The target was a GNAT family protein from Moniliophthora roreri: MYTPDPSYQLFSILSPASDAHIQRYKSLRLLVLRINPGSFVSQYNRERLLTDEQWRERLDIPHKVTIAAAKVDANGEWAGMLSLLSPESSNLSEYTSAEMLGSRSFVVVSVCIHPGHWGRGVGRLLIEGAISWVREWDGGGGGGGNGGGDGQRKLVLKVLKASVGALVFYTKLGFRAVEAINDENCVLMYLNV

The starting design was a 63-residue minibinder: MLTKKEKKLIKSLRIFSEHLKQQLKQFEKMIENGADEEDLRLFLEFKIEYVKWFIKSLKKILK

Computed backbone of the complex, before any changes:
């Protein structure tokens, strides 16, 4: 597991996203899909046809935050990114189980690492950033993040069974598989935050 | 002319082949990057589970 290179910084991409940020998001997403053949060919062929307005809609979904990793600022090349859906999101059921919906769950989606930045701890940096964001989340009440003990927050994600390297990566970060889930193609994993 | 079952089998085998190629690249990168014994042990455990899953999938097609 790589220690993050200290030259990388994290940036939260605020809504409404700038045109520059939309292009960075689109470019990184499509690059990662293109270089990962097999399970992602259909996704790449579909997503490369999306309009810039459709890419904006993906980035500006309510109760979704995108975190980018870059060396200088978020207007330059992104070394990686991920998006988080907070518990208020209407889209959570698409990404997790009914059991996890009954808890304070945050869903990680669209983890993308730029291939020119592999092996430099960017993935770990992004997940650590997601954990910090979850800990500091204010519950939509503008100060609802009272100290410890209010209830367990969980960071949740799906990993394809074929993505063996990703399974190792998340396991080493402390994620556990959900034993109650019978998913034919995926493992649902969670981390108590 | 291929039957419906034969088309499913061919598609499944192609996907499996692509997954194996990607998993080998992932393993080689882990070794190149100094993976420790725990990293390699986990990789092999998840690799075994992937193969078990594929065998189960193949048996469903052959029924």
């Amino acid at each position: 597991m790589y220690t993050p290179d200290p030259s990388y910084q994290l940036f939260s991409i605020l809504s409404p996203a700038s045109d520059a940020h939309i292009q960075r998001y689109k470019s990184l997403r499509l690059l990662v899909l293109r270089i990962n053949p097999g399970s992602f060919v259909s996704q790449y062929n579909r997503e490369r046809l999306l309009t810039d307005e459709q890419w904006r809609e993906r980035l500006d979904i309510p109760h979704k935050v995108t975190i980018a990793a870059a060396k200088v600022d978020a207007n330059g090349e992104w070394a990686g990114m991920l998006s988080l859906l907070s518990p208020e999101s209407s889209n959570l059921s698409e990404y997790t189980s009914a059991e996890m919906l009954g808890s304070r769950s945050f869903v990680v989606v669209s983890v993308c690492i730029h291939p020119g930045h592999w092996g430099r701890g960017v993935g770990r940096l992004l997940i650590e950033g997601a954990i910090s964001w979850v800990r500091e989340w204010d519950g939509g009440g503008g100060g609802g993040g009272n100290g410890g003990g209010d209830g367990q927050r969980k960071l949740v994600l799906k990993v394809l069974k074929a993505s063996v390297g990703a399974l190792v990566f998340y396991t080493k970060l402390g994620f556990r598989a959900v034993e109650a889930i019978n998913d034919e193609n995926c493992v649902l994993m969670y981390l108590n935050v | 002319m291929l039957t419906k079952k034969e088309k499913k089998l061919i598609k499944s085998l192609r996907i499996f082949s692509e997954h194996l190629k990607q998993q080998l690249k992932q393993f080689e990168k882990m070794i190149e990057n100094g993976a420790d014994e725990e990293d390699l042990r986990l990789f092999l455990e998840f690799k075994i589970e992937y193969v078990k899953w594929f065998i189960k999938s193949l048996k469903k097609i052959l029924k």

Every structure and binding outcome here came from computational prediction, and none was measured.

The binder lay with two helices against the target. On the first, His19 touched target Ala162, Gln23 and Gln26 hydrogen-bonded to the target backbone at Ala162 and Gly165, and Asn33 bonded to target Tyr2. On the second, Leu42, Phe43 and Phe46 covered a largely nonpolar helical patch comprising target Val164, Leu167, Val168 and Thr171. Salt bridges flanked it, from binder Asp36 and Asp39 to target Lys172 and from binder Lys60 to target Glu184. Each mutant was compared with the best design so far, called the parent sequence.

## Mutant 1: positions 38 and 46

Aspartate in place of Glu38, with lysine in place of Phe46, was predicted to diminish binding greatly. Glu38 had only grazed target Lys172, whereas Phe46 had rested on target Leu167 and Val168. The mutant could not be placed reliably on the target. A charge on that nonpolar patch was the likelier cause, although the mutations were not separated.

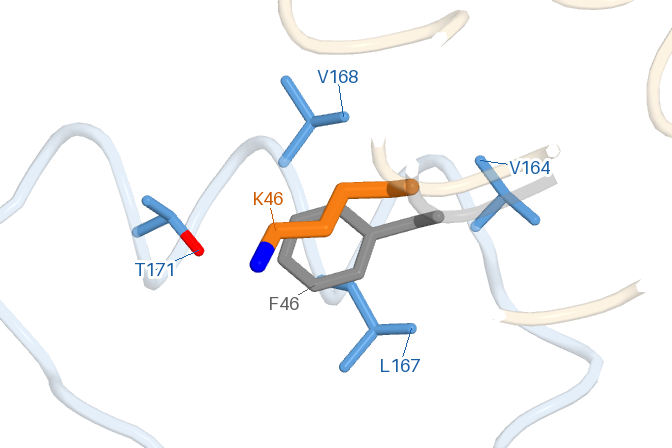
Lysine in place of Phe46 near target Val164, Leu167, Val168 and Thr171, with the old side chain gray, the new one orange and target residues blue. In every panel, a dashed line is a polar contact in that particular model; the text counts only contacts that most of the models share.

## Mutant 2: positions 41 and 47

With leucine in place of Arg41 and alanine in place of Lys47, the design came out ahead in the prediction and became the parent sequence. Position 41 had no consistent contact either way. Ala47 settled against target Val164, which the lysine had only brushed, and binder Phe43 and Phe46 gained contacts nearby, though Asp36 lost its salt bridge. Removing a long, charged side chain may have let the helix sit closer.

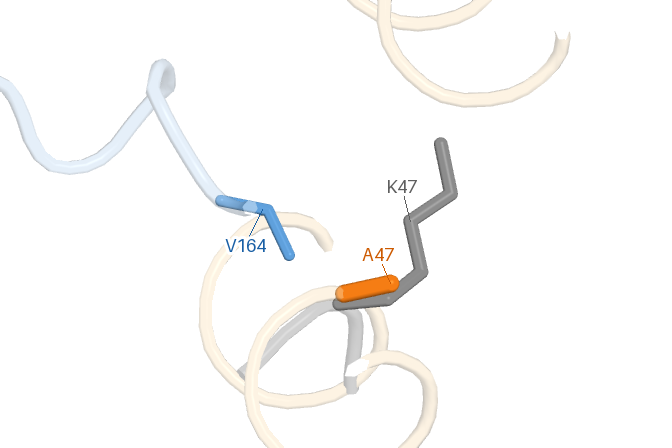
Alanine in place of Lys47, beside target Val164.

## Mutant 3: positions 19 and 38

Phenylalanine in place of His19 and aspartate in place of Glu38 gave what was expected to be a weaker binder. Phe19 touched target Ala162 and Val164 but lacked the hydrogen bond to target Ser39 that histidine made in the parent sequence. The shorter Asp38 lost a salt bridge to target Lys172, and binder Gln26 lost its backbone bond. Any of these polar losses could have mattered.

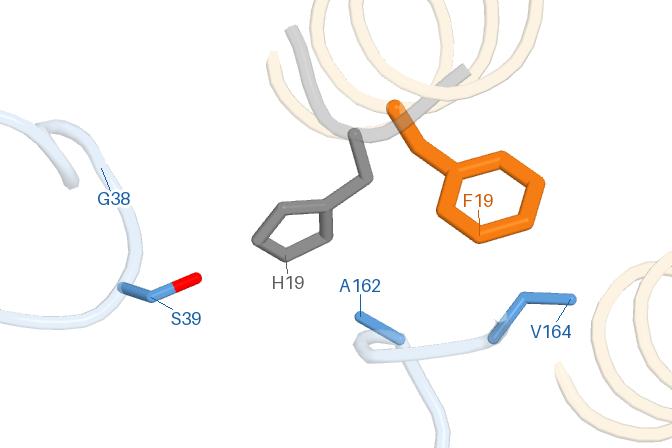
Phenylalanine in place of His19, with target Gly38, Ser39, Ala162 and Val164.

## Mutant 4: positions 23 and 29

Lysine in place of Gln23, together with isoleucine in place of Lys29, was predicted to be severely damaging. Gln23 had bonded to the target backbone at Ala162 while lying against Val164, whereas Lys29 had scarcely reached target Tyr2. No dependable arrangement of the complex emerged, plausibly because a charged lysine could not fill the neutral amide's role.

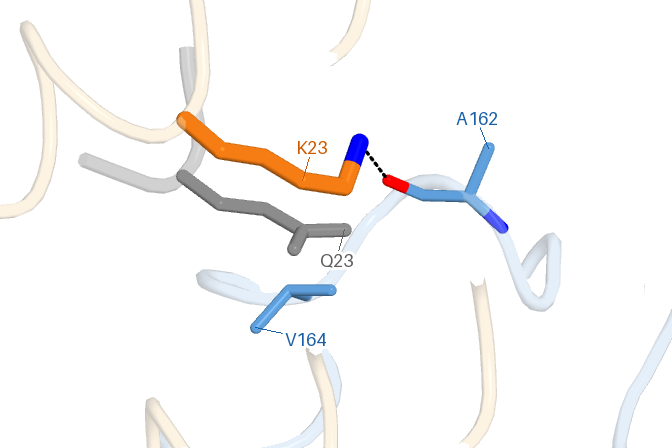
Lysine in place of Gln23, near target Ala162 and Val164.

## Mutant 5: positions 33 and 39

Glutamate in place of Asn33 and tryptophan in place of Asp39 were predicted to be tolerated, with no real gain, so the parent sequence stayed. Glu33 kept the hydrogen bond to target Tyr2. Trp39 still lay against target Lys172 but could form no salt bridge, suggesting that this charge pair was dispensable.

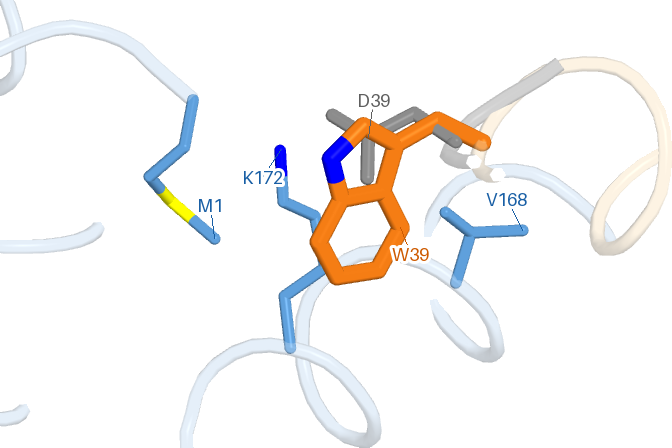
Tryptophan in place of Asp39, with target Met1, Val168 and Lys172.

## Mutant 6: positions 19 and 49

Asparagine in place of His19, with methionine in place of Glu49, was predicted to boost binding, and both were carried forward. Asn19 stayed against target Ala162, without the bond to Ser39 in this model. Neither residue at position 49 held a regular contact, so the contacts did not explain the gain.

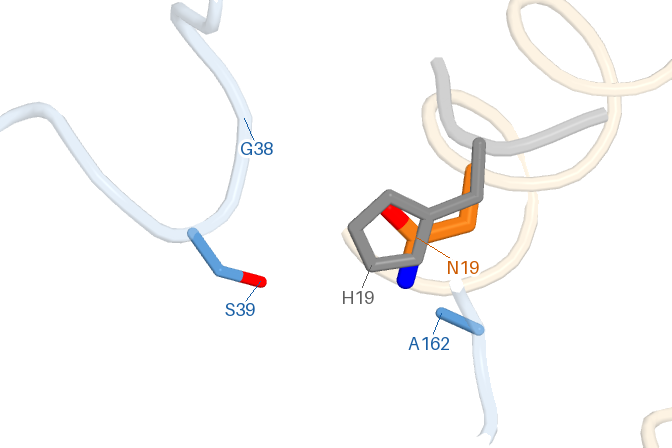
Asparagine in place of His19, near target Gly38, Ser39 and Ala162.

## Mutant 7: positions 15 and 43

The mutant with alanine in place of Ile15 and histidine in place of Phe43 came out far behind in the prediction. Position 15 made no lasting contact in either form. Phe43 had spanned target Val164, Gly165 and Val168, while histidine reached only Val164. The smaller, more polar ring probably covered the patch poorly, and new contacts elsewhere with target Leu167 and Glu179 did not compensate.

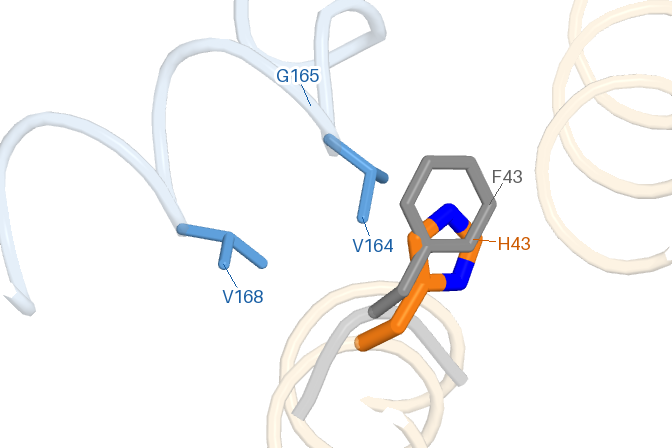
Histidine in place of Phe43, with target Val164, Gly165 and Val168.

## Mutant 8: positions 15 and 23

Leucine in place of both Ile15 and Gln23 was expected to make a much weaker binder. Position 15 again had no stable partner. Leu23 preserved the contact with target Val164, but its hydrocarbon side chain could not bond to the backbone of target Ala162, which pointed to that hydrogen bond as the important loss.

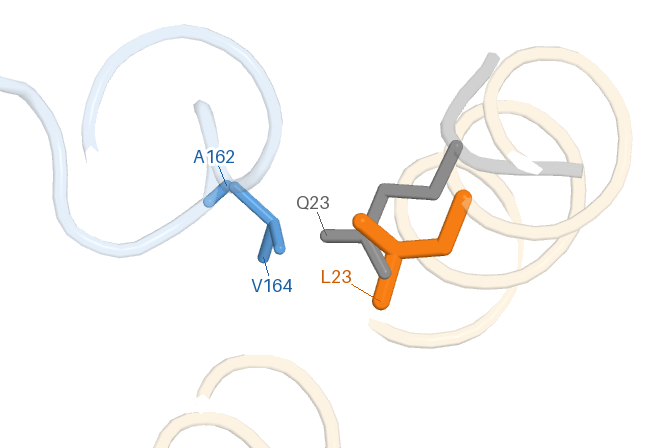
Leucine in place of Gln23, beside target Ala162 and Val164.

## Mutant 9: position 46

Tyrosine in place of Phe46 was predicted to be advantageous and entered the parent sequence. The ring still covered target Val164, Leu167 and Val168, and its hydroxyl turned a simple contact with target Thr171 into a hydrogen bond. As the sole mutation, it earned the credit, probably by satisfying a polar group at the patch's edge while keeping the nonpolar fit.

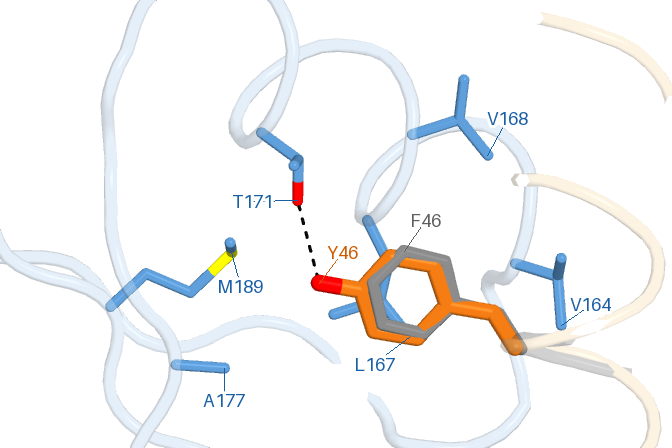
Tyrosine in place of Phe46, among target Val164, Leu167, Val168, Thr171, Ala177 and Met189.

## Mutant 10: positions 23 and 56

Leucine in place of Gln23, now with aspartate in place of Lys56, was predicted to diminish binding sharply. The bond to target Ala162 disappeared, as did the one from binder Gln26 to target Gly165. Lys56 had only skimmed target Glu179, and Asp56 found no partner. A similar result with different companion mutations strengthened the case for glutamine at position 23.

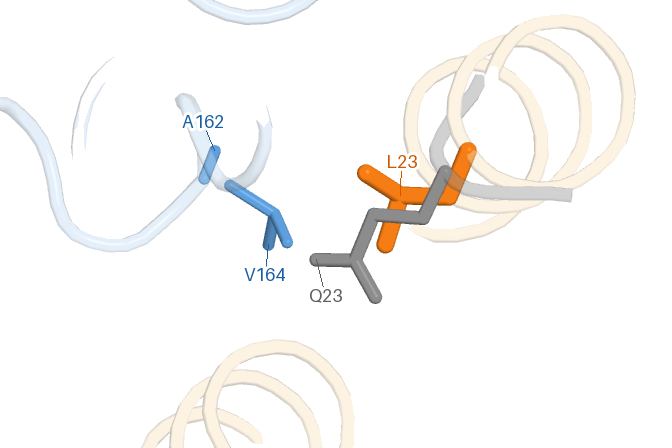
Leucine in place of Gln23, with target Ala162 and Val164.

## Mutant 11: positions 26 and 46

With aspartate in place of Gln26 and leucine in place of Tyr46, the design came out about level in the prediction and was not kept. Hydrogen bonds to target Gly165 and Thr171 were lost, but Leu46 still covered target Leu167 and Val168, and binder Ala47 met target Val164. Nonpolar coverage may have offset the losses, and neither bond appeared essential.

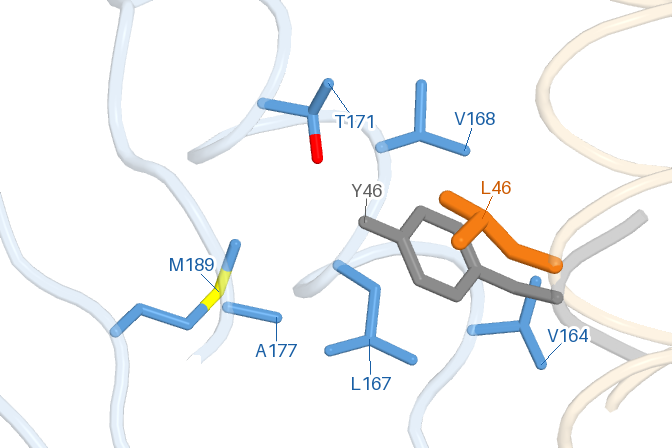
Leucine in place of Tyr46, among target Val164, Leu167, Val168, Thr171, Ala177 and Met189.

## Mutant 12: positions 17 and 53

Arginine in place of Ser17 and serine in place of Trp53 yielded a design expected to be a stronger binder, and it became the parent sequence. Position 17 had no persistent contact before or after. Trp53 had leaned on target Lys161 and Val187, whereas Ser53 hydrogen-bonded to the backbone of target Glu184. Binder Met49 took over the tryptophan's contacts, perhaps because serine left it room, though a contribution from Arg17 could not be excluded.

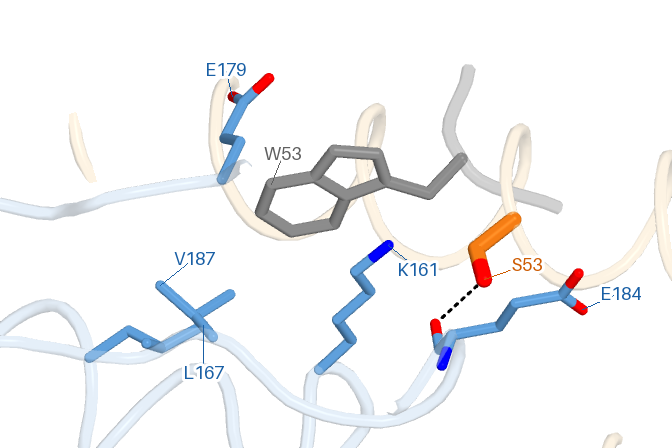
Serine in place of Trp53, with target Lys161, Leu167, Glu179, Glu184 and Val187.

## Mutant 13: positions 47 and 53

Tyrosine in place of Ala47, with asparagine in place of Ser53, fell far behind in the prediction. Asn53 touched target Lys161 but lost the backbone bond to Glu184, and binder Met49 left target Lys161 and Val187. Tyr47, like the alanine in this parent sequence, only brushed target Val164. Either the disturbance around position 53 or the bulk at 47 could have been responsible.

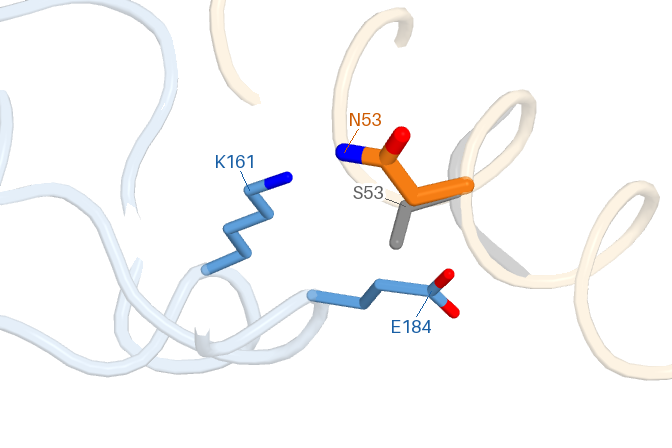
Asparagine in place of Ser53, near target Lys161 and Glu184.

## Mutant 14: positions 42 and 50

Isoleucine in place of Leu42 and leucine in place of Tyr50 were predicted to be highly damaging. Ile42 retained the contacts with target Val168 and Thr171. Leu50 kept target Ala162 but no longer reached Lys161, and binder Asn19 lost a bond to target Ser39 present in the parent sequence. The missing aromatic ring seemed the likelier cause, although isoleucine's branching near the backbone also suits helices less well.

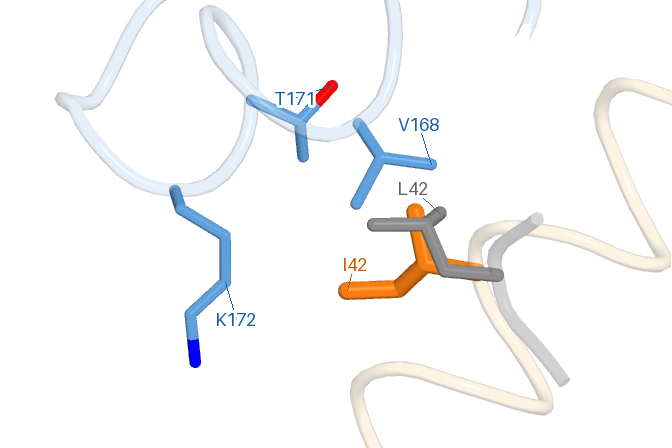
Isoleucine in place of Leu42, with target Val168, Thr171 and Lys172.

## Mutant 15: positions 39 and 43

Valine in place of Asp39 and tyrosine in place of Phe43 left predicted binding about unchanged, and neither was adopted. Val39 touched target Lys172 without the salt bridge. Tyr43 kept target Val164 and Val168 and added Gly165, suggesting that a six-membered ring preserved the coverage that histidine had lost.

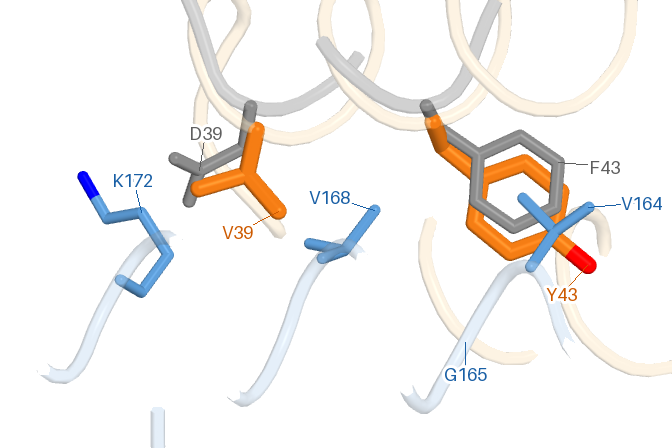
Tyrosine in place of Phe43 and valine in place of Asp39, with target Val164, Gly165, Val168 and Lys172.

## The final design

The best design overall was mutant 12: MLTKKEKKLIKSLRIFRENLKQQLKQFEKMIENGADEEDLLLFLEYAIMYVKSFIKSLKKILK

It carried Arg17, Asn19, Leu41, Tyr46, Ala47, Met49 and Ser53. It came out far ahead of the starting design in the prediction, with a confidently modelled interface.

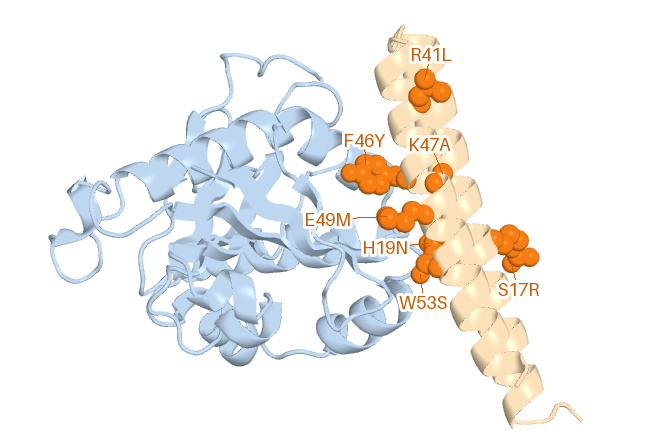
The whole final complex, with the target pale blue, the binder pale orange and side chains that differ from the start as orange spheres.

## What the predictions favored

The predictions favored nonpolar coverage of target Val164, Leu167 and Val168 by binder positions 42, 43 and 46. That meant leucine at 42, phenylalanine or tyrosine at 43, and tyrosine at 46 to reach target Thr171, with leucine also tolerated there. Around this core they favored hydrogen bonds to the target backbone, above all from Gln23 to Ala162, and from Ser53 to Glu184. The best design also had a small residue at 47, asparagine at 19, and Met49 and Tyr50 against target Lys161. Position 39 appeared not to need a charge.

The changes to avoid, each inferred from paired mutations, were replacing Gln23 or introducing lysine at 46, histidine at 43 or phenylalanine at 19. The predictions also strongly disfavored enlarging positions 47 and 53 together, and combining isoleucine at 42 with leucine at 50.